# Editing a minibinder against a LysR family substrate-binding domain

The target was a LysR family substrate-binding domain-containing protein from Actinomycetes, possibly a single domain of it: MTGSETSPSFRLAYVPGVTPTKWVRTWNERLPDIPLTLVPVTPAEAPAVLRDGGADAGLVRLPVDRTYFSAIPLYTETTVVVAPKDHLVAAADEVTAEDLADDIVLHPLDDVLAWEQRPGLPARERPATTADAIELVAAGIGLLVVPQSLARLHHRKDLTYRPVVEAPESGVALAWPEERTTDMVEDF

The starting design was a 68-residue minibinder: MSYKELKEKLEEFFLKFPKKGGGDDPEEGIQELFKKYEPYFSSLDKEIYKRLYDIFKIALLIYKEANQ

Folding the sequences together gives this model.
Amino acid sequence: MTGSETSPSFRLAYVPGVTPTKWVRTWNERLPDIPLTLVPVTPAEAPAVLRDGGADAGLVRLPVDRTYFSAIPLYTETTVVVAPKDHLVAAADEVTAEDLADDIVLHPLDDVLAWEQRPGLPARERPATTADAIELVAAGIGLLVVPQSLARLHHRKDLTYRPVVEAPESGVALAWPEERTTDMVEDF
Amino acid sequence: MSYKELKEKLEEFFLKFPKKGGGDDPEEGIQELFKKYEPYFSSLDKEIYKRLYDIFKIALLIYKEANQ
Repeated sequence: MTGSETSPSFRLAYVPGVTPTKWVRTWNERLPDIPLTLVPVTPAEAPAVLRDGGADAGLVRLPVDRTYFSAIPLYTETTVVVAPKDHLVAAADEVTAEDLADDIVLHPLDDVLAWEQRPGLPARERPATTADAIELVAAGIGLLVVPQSLARLHHRKDLTYRPVVEAPESGVALAWPEERTTDMVEDF
Repeated sequence: MSYKELKEKLEEFFLKFPKKGGGDDPEEGIQELFKKYEPYFSSLDKEIYKRLYDIFKIALLIYKEANQ
């Protein structure tokens, strides 16, 4: 196999909201012997892509299944509430989870925040995705609490966002599968 | 030296890396640790150990960039 021997690249998976392109220049300057290949993945795809060798490591949100993965926490993100620009939330610089108590707060099935007690009032149905929830917020049906990077990814001119203090943070980690055969195959 | 032992030593260096200490040289320490144990790698394990080393270099770079 000449391709991996002549110019092997490091395949770095990343989930929505992570923007590794911000680091590409620094990467090329500091790690010139490690060519970078970016592999966008969904959160649902990421474990299989990593375990099956589709990437060498991934930038994913914590928590990860430590049975199968090692992870190095790298940074955390501000948690924000997404609201229509004319919502009362937009009148403040920041809010608490308690400030949302009388609002419907949507909880999409792909939610990445680990709430002990969800803020606000539940909607009748959970949106399938964060993108679906954003459409509902834009229609005036509830608010959405997400990491700031997802608010930016789903930016709309009729929406805004504000920090939610005391909310769970979203941590981003570099994760990779353990070399299970090295640690577990003592019988071979 | 096992993969797990090397990973633990690399994690120790990463955790001791000061968030604001761009002048410290933890990357050199990681390189020295890898070089110390490289002669004990089997040929079947060399790619796995190099990948681990590359993962920690990448983690350090991103950590520095994200926490400036």

The site combined a target helix, bearing W23, T26, W27 and R30, with strands that contributed the hydrophobic residues F10, I72, L74 and W176. The binder laid helix 3 across this surface, while helix 1 reached target S70, I72 and W176.

All structures and binding effects here were predicted rather than measured, and may be mistaken. Each design was made from the best one so far, the incumbent, and compared with it.

## Y3L, I55M, I58F and A66Y

The first design combined Y3L in helix 1 with I55M, I58F and A66Y in helix 3, and predicted affinity fell sharply. Binder Y3 had hydrogen-bonded to target W176, while I55 had rested against target F10 and W176, I58 against F10 and W27, and A66 against Y75. The edited binder could not be placed reliably. Bulkier side chains may have crowded the interface, but no single edit could be blamed.

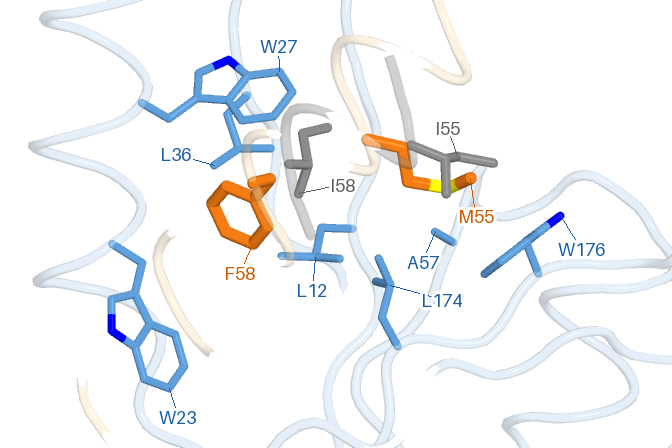
Binder edits I58F and I55M near target W23, W27, L174 and W176, with old side chains gray, new ones orange and target residues blue. The close-ups each come from a single predicted structure, whose polar contacts are dashed; the text counts only contacts that most of the models share.

## Y3K and K57I

Pairing Y3K in helix 1 with K57I in helix 3 scored far below the incumbent. Position 3 traded its hydrogen bond to target W176 for a salt bridge with target E179, while position 57 still touched target L31. Binder L61 and E65 also lost contact with target T26. These losses may have outweighed the new charge pair, though the edits were not tested separately.

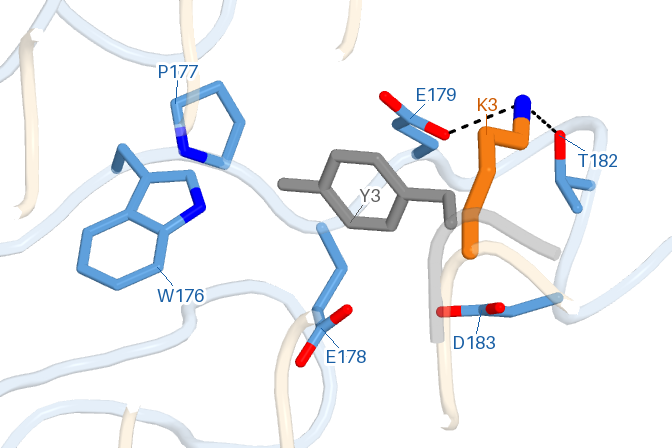
Binder edit Y3K beside target W176, E178 and E179.

## F14Y

With F14Y in helix 1, the binder was predicted to bind more weakly. Phenylalanine had leaned on target I72, whereas tyrosine only grazed target P73. A hydroxyl is costly to bury without a partner, which may explain why the ring left its hydrophobic neighbor.

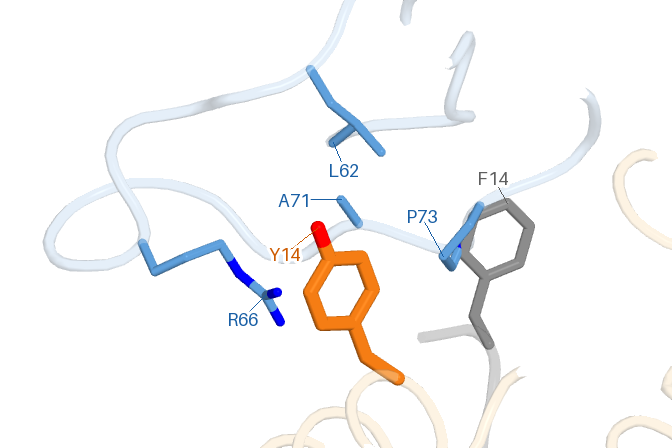
Binder edit F14Y near target R66, A71 and P73, with the old binder laid onto the new pose.

## A59L

A59L, in helix 3, was predicted to diminish binding greatly. Alanine had sat against target I72, and with leucine no dependable pose emerged. The helix probably approached the target too closely here to admit a large side chain. The starting design remained the incumbent.

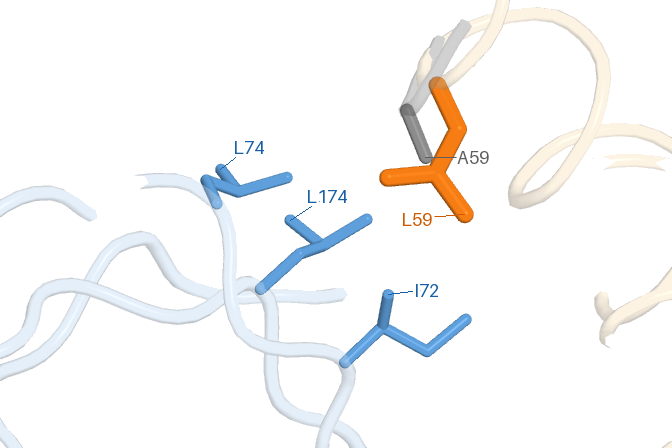
Binder edit A59L with target I72, L74 and L174.

## I58L

Predicted affinity rose with I58L in helix 3. Isoleucine had contacted target F10 and W27; leucine kept both and also reached target L12, L36 and L174. These side chains are the same size, but leucine branches farther from the backbone, which likely let it fill the hydrophobic pocket more deeply. Nearby, binder K57 gained target W27, binder K57 and L61 left target L31, and binder D54 left target I34. I58L was carried forward.

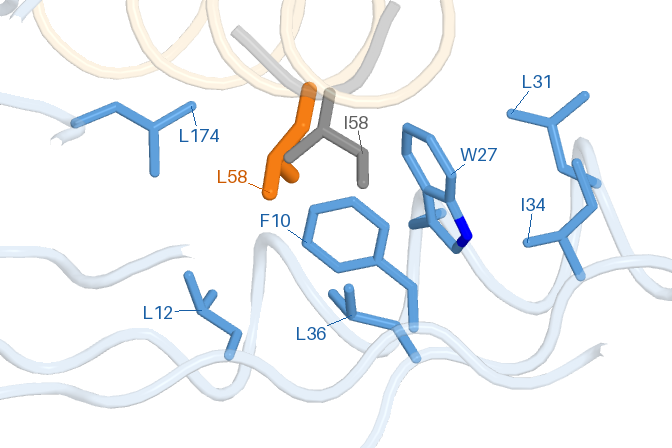
Binder edit I58L among target F10, L12, W27, L36 and L174.

## D25E

The loop edit D25E scored below the new incumbent. Aspartate had made no lasting contact with the target, and the longer glutamate merely brushed target R30. That small change did not explain the decline.

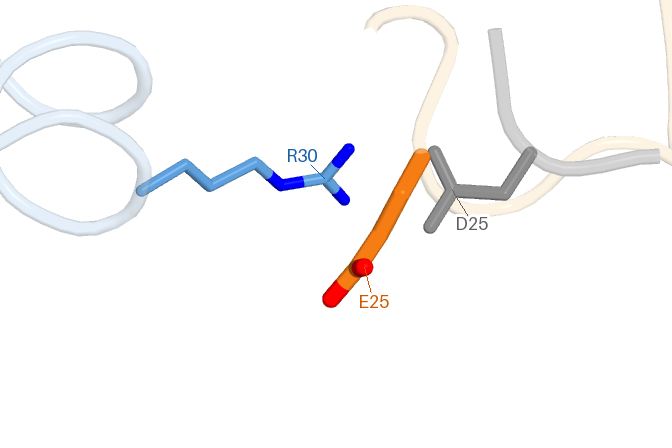
Binder edit D25E and target R30.

## K7N and E65D

Together, K7N in helix 1 and E65D in helix 3 were predicted to diminish binding. Position 7 kept its hydrogen bond to target S70 and settled against target S70 and W176, but lost its salt bridge with target E178. Binder E65 had touched target W23 and T26 and hydrogen-bonded to the latter. The shorter D65 left T26, forming a salt bridge with target K22 and a hydrogen bond to W23. New contacts from binder Y3 to target E178 and binder E11 to target R66 apparently did not compensate.

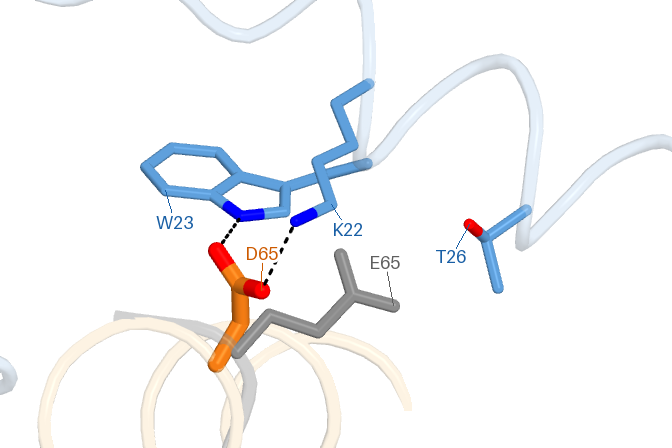
Binder edit E65D beside target K22, W23 and T26.

## E65D

On its own, E65D lowered predicted affinity. Aspartate again exchanged target T26 for the salt bridge with K22 and the hydrogen bond to W23. Exposed charge pairs compete with water, so in this background the new bonds may have been worth less than glutamate's reach to T26.

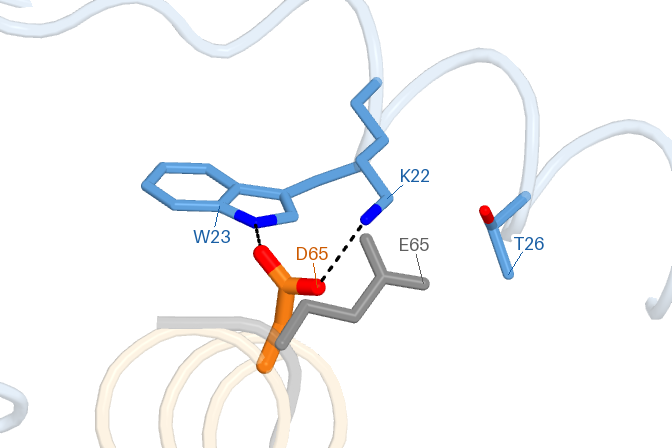
The old and new side chains of binder edit E65D, with target K22, W23 and T26.

## K7N

K7N alone also scored below the incumbent. The neutral asparagine preserved the hydrogen bond to target S70 but gave up the salt bridge to target E178. Binder E11 paired with target R66 and binder L15 met target P73, yet in this setting those gains seemed too small to cover the loss.

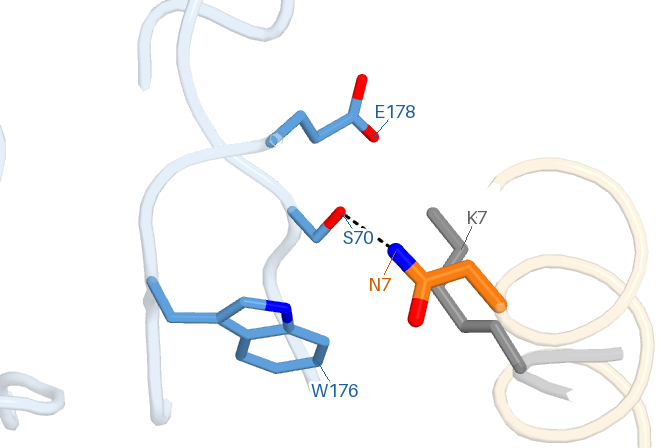
Binder edit K7N near target S70, W176 and E178.

## K4Q, E11I, F13L and E65D

A design joining K4Q, E11I and F13L in helix 1 with E65D was predicted to bind more tightly. Binder K4, E11 and F13 had lacked persistent target contacts, as did I11 and L13, while Q4 only skimmed target E178 and E179. Binder D65 again bonded to target K22 and W23. Binder D54 regained target I34, and binder K57 regained target L31.

Since E65D alone had been unfavorable, the helix 1 edits presumably offset its cost or changed its setting, though their contacts did not show how. All four edits entered the incumbent.

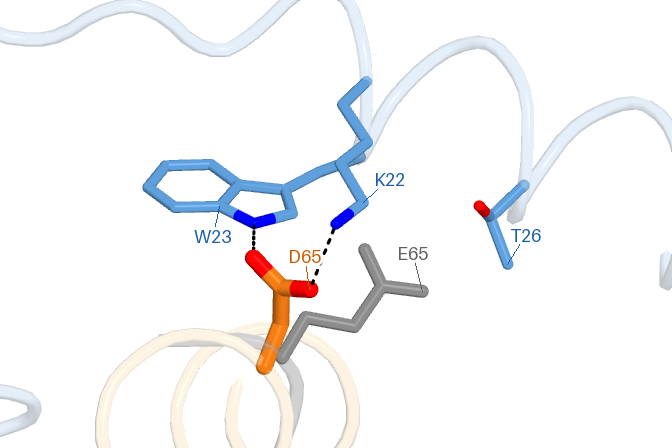
Target K22, W23 and T26 around binder edit E65D.

## D54N

D54N, in helix 3, left predicted affinity about the same. Both side chains lay against target F10, W27 and I34, suggesting that shape mattered more than charge at this edge of the pocket. The incumbent kept D54.

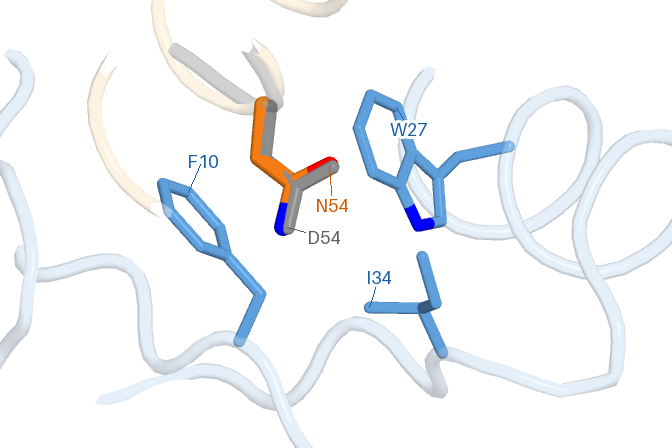
Binder edit D54N with target F10, W27 and I34.

## K7N and P18Q

Combining K7N with P18Q, both in helix 1, was predicted to boost binding. Position 7 again lost its salt bridge to target E178, but now hydrogen-bonded to target W176 as well as S70. Binder P18 had held no stable contact, whereas the glutamine reached the backbone of target P73 with a hydrogen bond. Binder I11 came against target I72 and W176, and binder D45 bonded to target T182. Meanwhile, binder I55 left target L174 and binder A59 left target I72.

Asparagine's value may have depended on its neighbors, or Q18 may have outweighed its cost; P18Q was never tested alone. Both edits were kept.

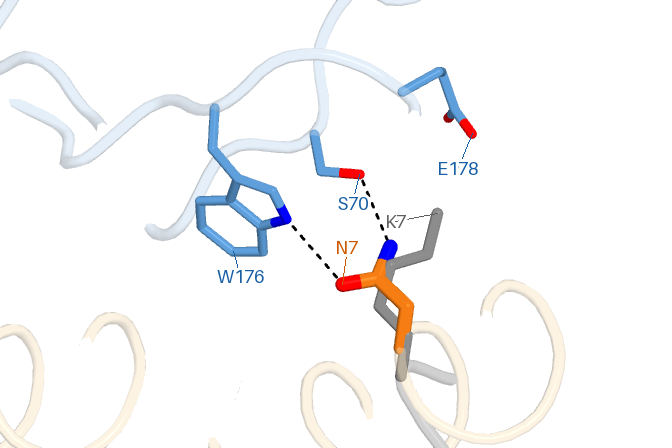
Target S70, W176 and E178 around binder edit K7N.

## L61I

The helix 3 edit L61I scored about level with the incumbent. Either isomer covered target W23, T26 and W27, although binder R51 lost its salt bridge with target D56. This patch seemed less sensitive to branching than the pocket around binder position 58. L61 stayed.

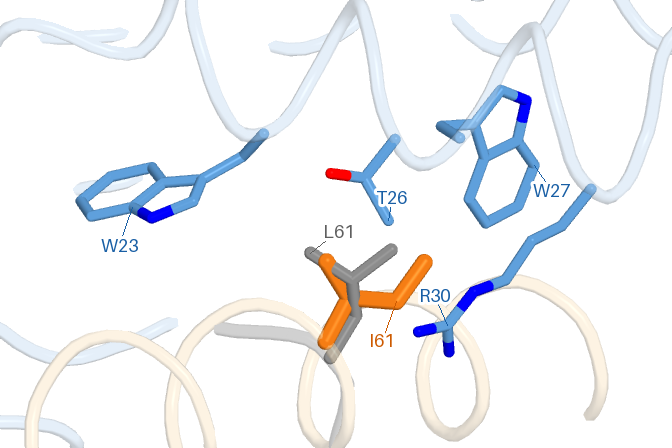
Binder edit L61I beside target W23, T26, W27 and R30.

## N7T and L52I

When N7T in helix 1 accompanied L52I in helix 3, predicted affinity fell. Threonine still touched target W176 but lacked asparagine's hydrogen bonds to it and to S70, and I52 lost leucine's contact with W176. Binder I11 also left target I72 and W176, and binder D45 left target T181. Although binder F14, I55 and A59 picked up hydrophobic contacts, looser enclosure of W176 was a plausible cause. Either edit could have been responsible, and neither was kept.

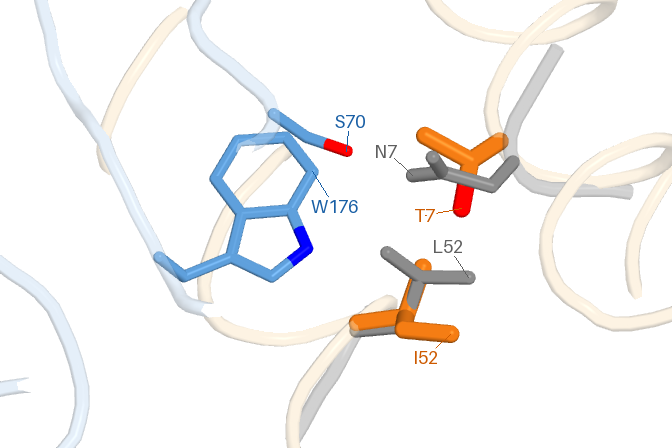
Binder edits N7T and L52I with target S70 and W176.

## L61I and A66V

L61I and A66V, both in helix 3, made no clear difference to predicted binding. Position 61 kept its partners, and valine added target W23 to alanine's contact with target Y75. Binder I55 regained target L174, but binder K57 lost target W27 and binder L58 lost target L36. Gains and losses may have cancelled, and the incumbent stood.

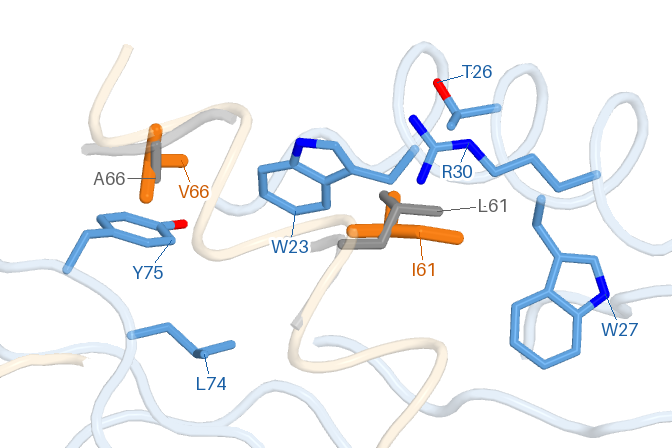
Binder edits L61I and A66V near target W23, T26, W27 and Y75.

## The final design

The best design carried K4Q, K7N, E11I, F13L, P18Q, I58L and E65D. It scored far above the start, and its interface was predicted with confidence.

Its sequence was: MSYQELNEKLIELFLKFQKKGGGDDPEEGIQELFKKYEPYFSSLDKEIYKRLYDIFKLALLIYKDANQ

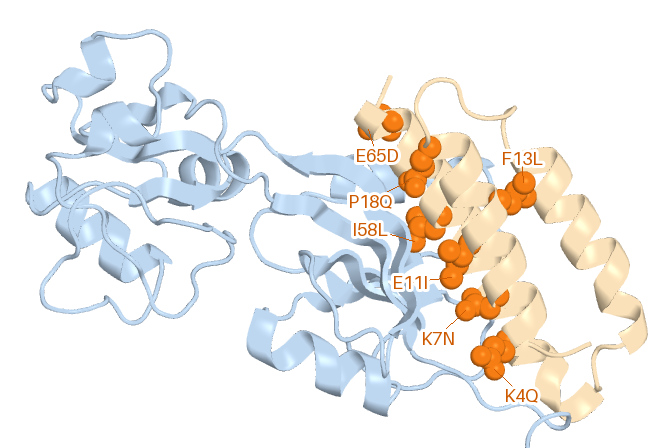
The whole final complex, with the target pale blue, the binder pale orange and side chains that differ from the start as orange spheres.

## What this target wanted from a binder

The predictions favored a hydrophobic face on binder helix 3. Its best-supported feature was leucine at 58, in the pocket of target F10, L12, W27, L36 and L174. Binder L52, I55 and F56 gathered around target W176, while binder L61 and I62 covered target W23. Position 61 accepted leucine or isoleucine, and position 54 aspartate or asparagine.

On helix 1, the favored combination put hydrophobic I11 and F14 against target I72, with amides at 7 and 18 bonding to target S70, W176 and the P73 backbone. Binder N7 and D65 were favored only alongside other edits, since each lowered predicted affinity when tried alone.

The predictions argued against leucine in place of the small A59, tyrosine at 14 and glutamate at 25. With less certainty, because the edits came in groups, they also discouraged replacing Y3, enlarging several helix 3 residues at once, and putting beta-branched side chains at 7 and 52 beside target W176.